# Nanobody design against NusB

A tyrosine on a helix of NusB, the transcription antitermination protein of Escherichia coli O81, offers a partner both an aromatic ring and a hydroxyl group. It shares our target site with hydrophobic side chains and an acidic loop. All structures and binding outcomes here come from a predictive model, and none is measured.

Target sequence: MKPAARRRARECAVQALYSWQLSQNDIADVEYQFLAEQDVKDVDVLYFRELLAGVATNTAYLDGLMKPYLSRLLEELGQVEKAVLRIALYELSKRSDVPYKVAINEAIELAKSFGAEDSHKFVNGVLDKAAPVIRPNKK

Starting nanobody: EVQLVESGGGVVQPGGSLRLSCAASGFSISTYNMYWYRQAAGIERELIASIEGKGFIFYVDSVKGRFTISRDNSENTMYLQMNSLRAEDTGLYYCTAISATGYPPSPGEKYAYWGQGTLVTVSS

That tyrosine is target Y18, and the acidic loop carries target E117 and D118. Numbering is sequential along each chain and follows no antibody scheme. Every replacement is made in the nanobody, and each trial is compared with the parent, the best design so far.

1. What happens with S50L in CDR2 and T101A in CDR3? The pair is predicted to diminish binding greatly. In the parent, S50 hydrogen-bonds to target Y18, and T101 rests against target S119 and F122. The model cannot place the variant reliably, so its contacts offer no explanation. The parent stays.

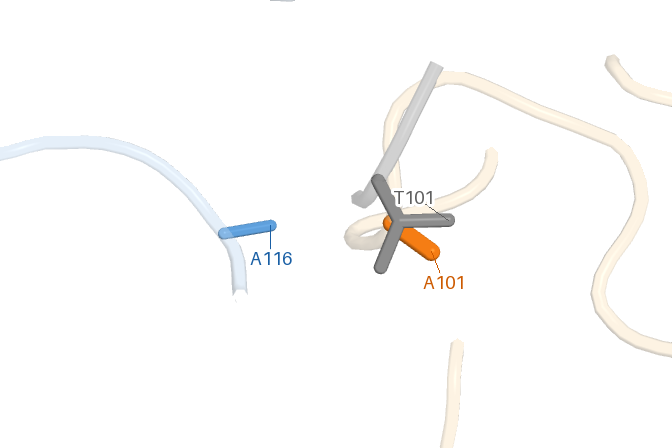
T101A near target A116, with the old binder laid onto the new pose; old side chains are gray, new ones orange and target residues blue. Throughout, dashed lines are the polar contacts of just the one model drawn; the discussion ignores those that don't recur across predictions.

2. How does P105R in CDR3 fare? It gives a predicted loss and is dropped. Proline has no lasting contact, whereas arginine forms a salt bridge with target D118. Binder G102 and Y103 gain contacts with target R72, but T101 loses target S119. The new charge pair may come at the cost of rearranging the loop.

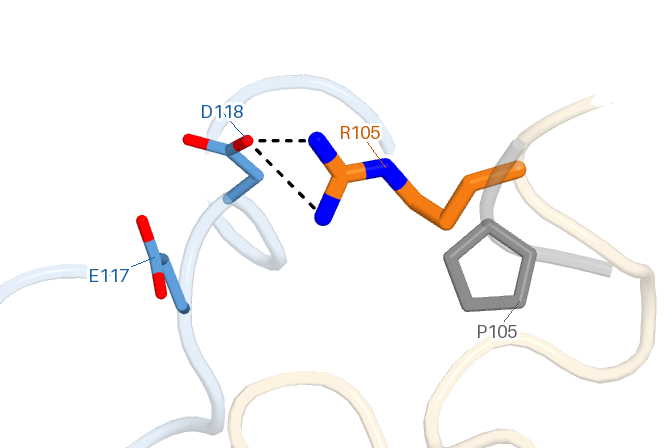
P105R with target E117 and D118.

3. What if S50L is paired with K54Y, also in CDR2? This is computed to be highly unfavorable, and neither is kept. The parent's K54 lies against target F114 and hydrogen-bonds to the target backbone at K112, F114 and G115. Tyrosine may be a poor substitute for that flexible amine, but the variant has no dependable bound position, and the replacements cannot be judged separately.

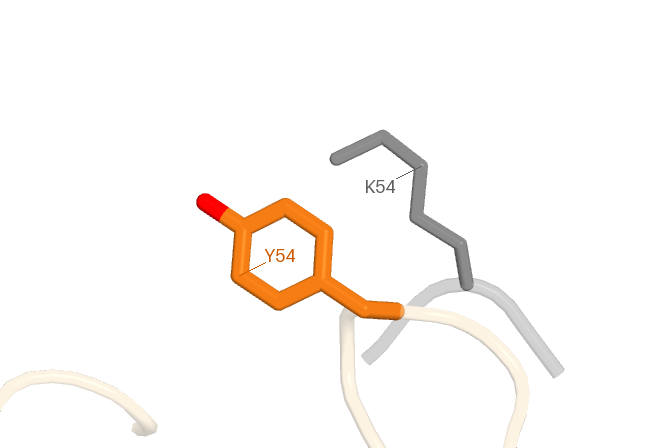
K54Y, with the old binder laid onto the new pose and no target residue close enough to draw.

4. What comes of S30N and T31H in CDR1, with Y111E in CDR3? The design is far less likely to bind, by the model, and is set aside. Binder S30 and T31 originally engage target E117, while Y111 leans on target R72 and E76. Glutamate would remove that ring and could repel E76, though this is conjecture because the new complex is uncertain.

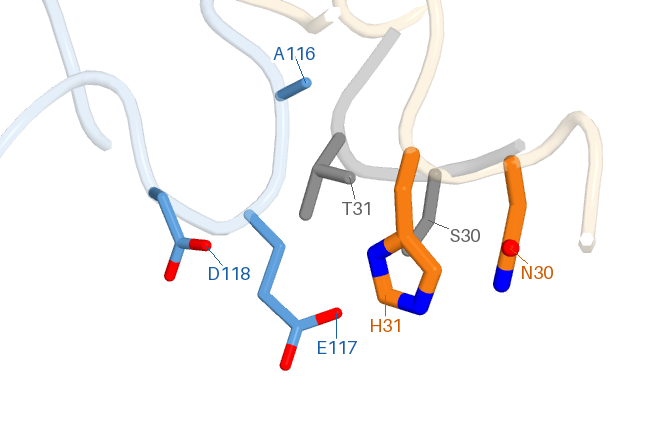
T31H and S30N with target A116, E117 and D118.

5. Does G55R in CDR2 help or hurt? Alone, it is predicted to be harmful, so the parent stands. Arginine reaches target F114, where glycine has no stable contact. Despite other new contacts, binder K54 loses its hydrogen bond to target K112, and CDR3 loses some packing on target S119 and F122. Those losses may outweigh the gains.

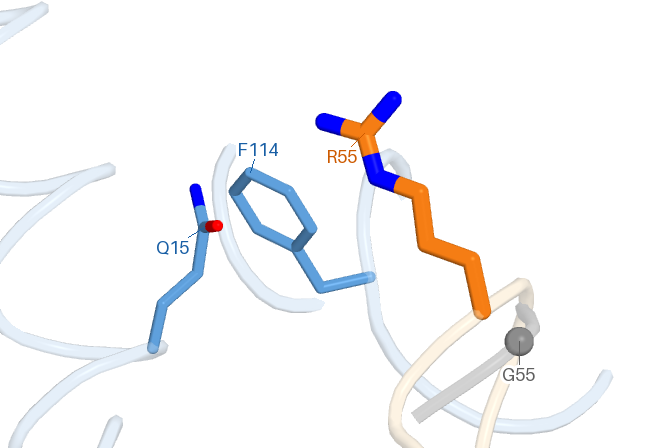
G55R with target Q15 and F114.

6. And G55R and F56M in CDR2, together with P105R? The combination is predicted to boost binding and becomes the parent. Methionine gives up the ring's contact with target V14 but retains Q15, Y18, V80 and F114, along with the backbone hydrogen bond to Y18. Binder R105 now pairs with both target E117 and D118, while R55 has no regular partner. Each arginine is unfavorable alone, so flexible methionine may help accommodate them, but F56M is never tested separately.

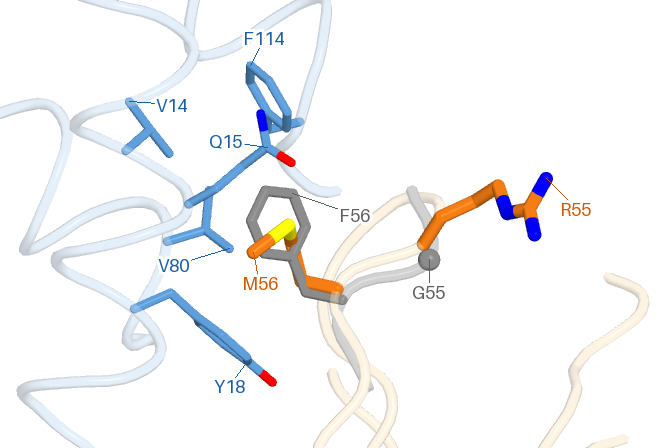
F56M and G55R with target V14, Q15, Y18, V80 and F114.

7. What if the CDR3 arginine moves, through Y103R and R105P? Predicted binding is essentially unchanged, and the parent is retained. Tyrosine's packing against target S71 and F122 gives way to an arginine that only grazes S71 and R72. Proline forfeits both salt bridges. The contacts do not explain why this costs so little.

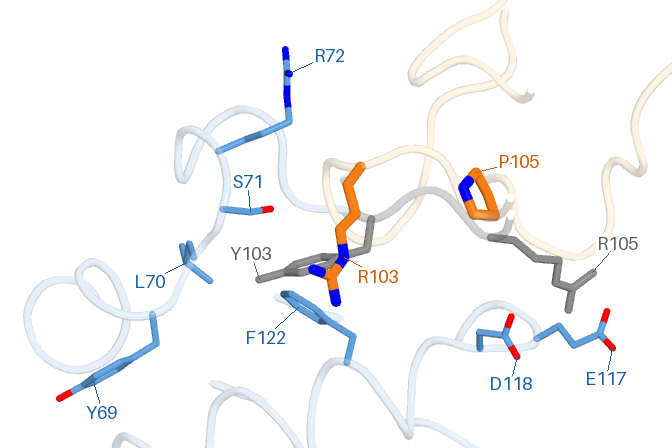
Y103R and R105P with target Y69, L70, S71, R72, E117, D118 and F122.

8. Where does S50L lead alongside Y103A in CDR3? To a large predicted gain, and both are carried forward. Position 50 trades its hydrogen bond to target Y18 for packing against target L22, a natural partner for leucine. Alanine leaves target F122 and just brushes S71. Since S50L also appears in two heavy predicted losses, its effect may depend on its neighbors or be masked by other replacements. Neither change earns sole credit here.

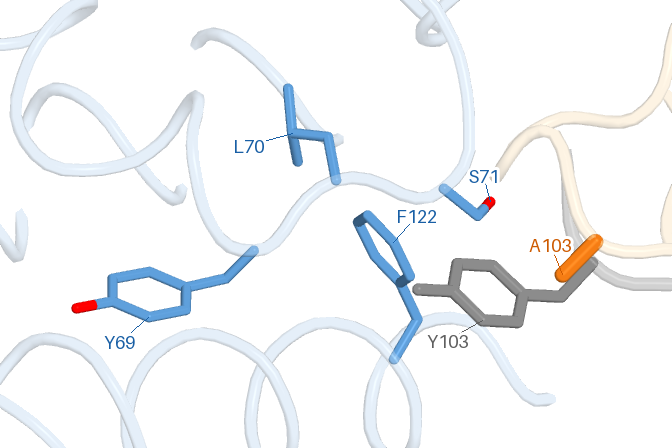
Y103A with target Y69, L70, S71 and F122.

9. What follows from L50S in CDR2, with T101A and R105A in CDR3? A steep predicted loss, leaving the parent in place. Serine recovers the bond to target Y18 but surrenders L22, and A105 cannot pair with the acidic loop. Binder A101 still meets target F122, although neighboring A100 loses its backbone hydrogen bond to target G78. Any of these losses could contribute.

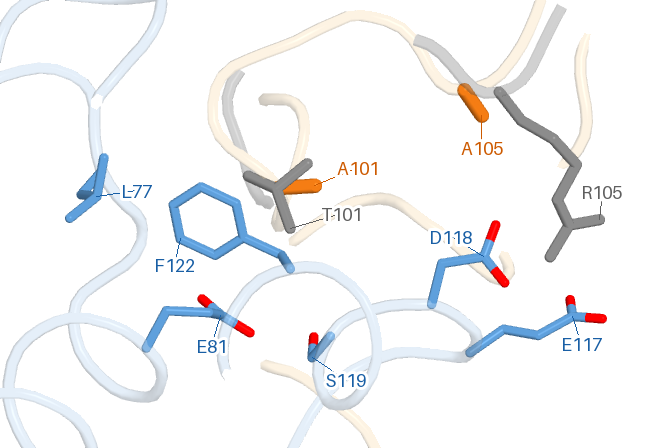
T101A and R105A with target L77, E81, E117, D118, S119 and F122.

10. How about F58Y in CDR2, plus R105P and Y111F in CDR3? The set is computed to be unfavorable and is discarded. Binder Y58 keeps its packing on target L22 and adds a hydrogen bond to that residue's backbone. F111 still lies against target R72 and E76 but lacks the hydroxyl that bonds to the E76 backbone. With the salt bridges from position 105 also gone, one can infer a poor exchange of polar contacts.

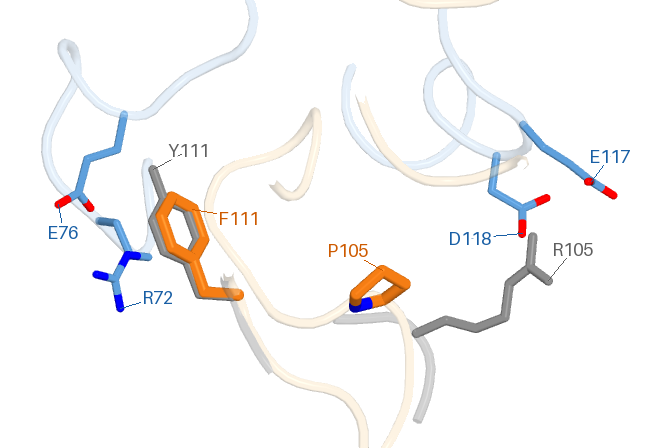
Y111F and R105P with target R72, E76, E117 and D118.

11. What do L50N and F58I do in CDR2? They make the nanobody less likely to bind, by the model, and are not adopted. Isoleucine contacts target Y18 as well as L22, but asparagine abandons L22 and scarcely reaches Y18. Binder E52 also loses its hydrogen bonds to the backbone of target Q79 and V80. A polar residue at 50 may suit this parent poorly, though its effect is not isolated.

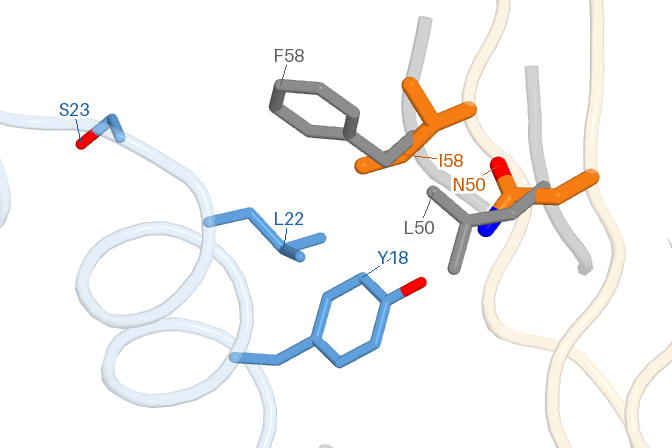
F58I and L50N with target Y18, L22 and S23.

12. Does M56L in CDR2 make a difference? It is predicted to diminish binding, so methionine stays. Leucine preserves packing against target Y18, V80 and F114 and the backbone bond to Y18, but misses Q15. Both phenylalanine and methionine contact that glutamine, suggesting that reach matters here as well as hydrophobicity.

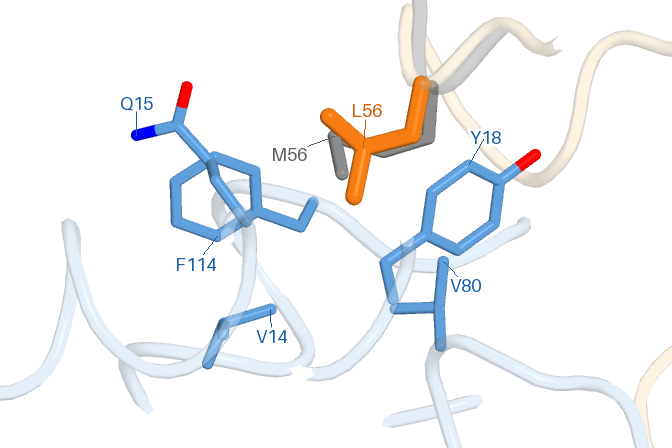
M56L with target V14, Q15, Y18, V80 and F114.

13. What about I57T, one position along? It is predicted to be helpful and joins the parent. Isoleucine and threonine each make only glancing contact with target Y18, so the interface supplies no clear reason. A smaller, more polar side chain might suit the CDR2 loop itself.

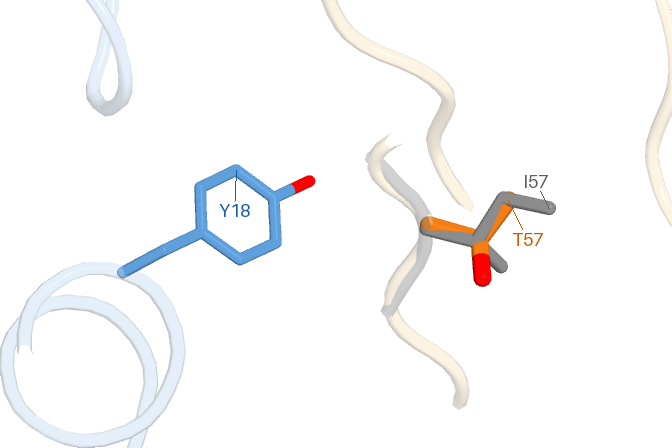
I57T with target Y18.

14. How does the design respond to T57K in CDR2, with S99K and A103S in CDR3? With a slight predicted loss, and the parent holds. Position 57 still hardly meets target Y18. Position 99 exchanges a faint touch on target E76 for a salt bridge with D118, and S103 hydrogen-bonds to target S71 and packs against R72. Binder R105, however, loses both salt bridges, perhaps because K99 competes for the acidic loop.

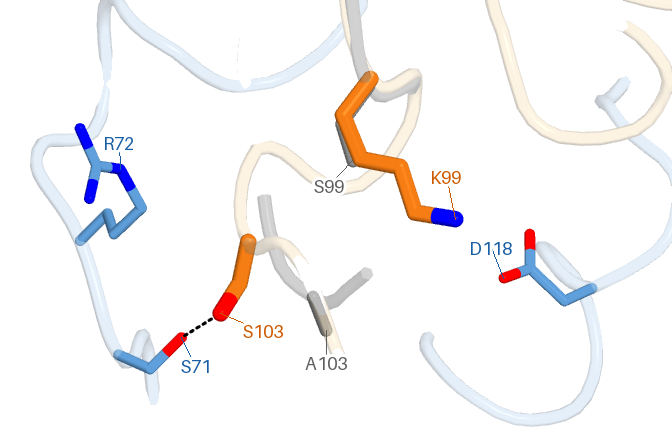
A103S and S99K with target S71, R72 and D118.

The best design overall comes from trial 13. It carries S50L, G55R, F56M, I57T, Y103A and P105R, has a confidently modelled interface, and shows a large predicted gain over the start.

Final nanobody: EVQLVESGGGVVQPGGSLRLSCAASGFSISTYNMYWYRQAAGIERELIALIEGKRMTFYVDSVKGRFTISRDNSENTMYLQMNSLRAEDTGLYYCTAISATGAPRSPGEKYAYWGQGTLVTVSS

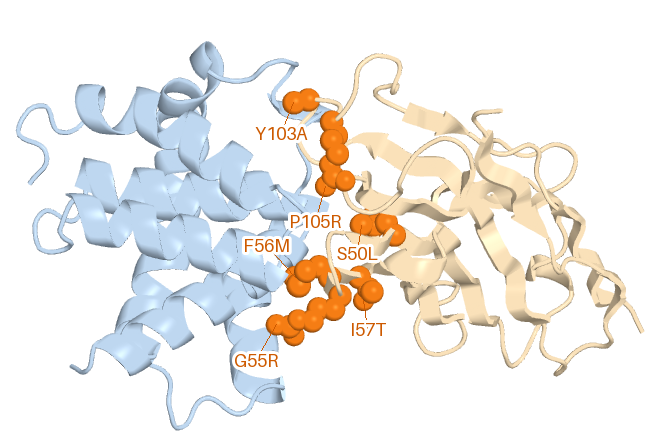
The final complex, with the target pale blue, the binder pale orange and side chains that differ from the start as orange spheres.

So what does NusB want from a binder? The predictions favor hydrophobic CDR2 side chains against its helices: L50 and F58 on target L22, and a long, flexible M56 across target Q15, Y18, V80 and F114. Binder R55 also rests on F114 in the final model. The target backbone supplies polar anchors, with Q79 and V80 bonding to binder E52, G78 to A100, and E76 to the Y111 hydroxyl. Binder T101 covers target S119 and F122.

At the acidic loop, the favored design keeps small, polar S30 and T31 against target E117 and lets R105 bridge E117 and D118, although that arginine's value depends on context. At the margins, the predictions favor threonine at 57 and, alongside L50, alanine at 103. They argue against leucine at 56, and more tentatively against combinations that make L50 polar, replace K54 or Y111, shorten T101, or add a rival positive charge near target D118. A new contact is best judged together with whatever the rest of the interface gives up.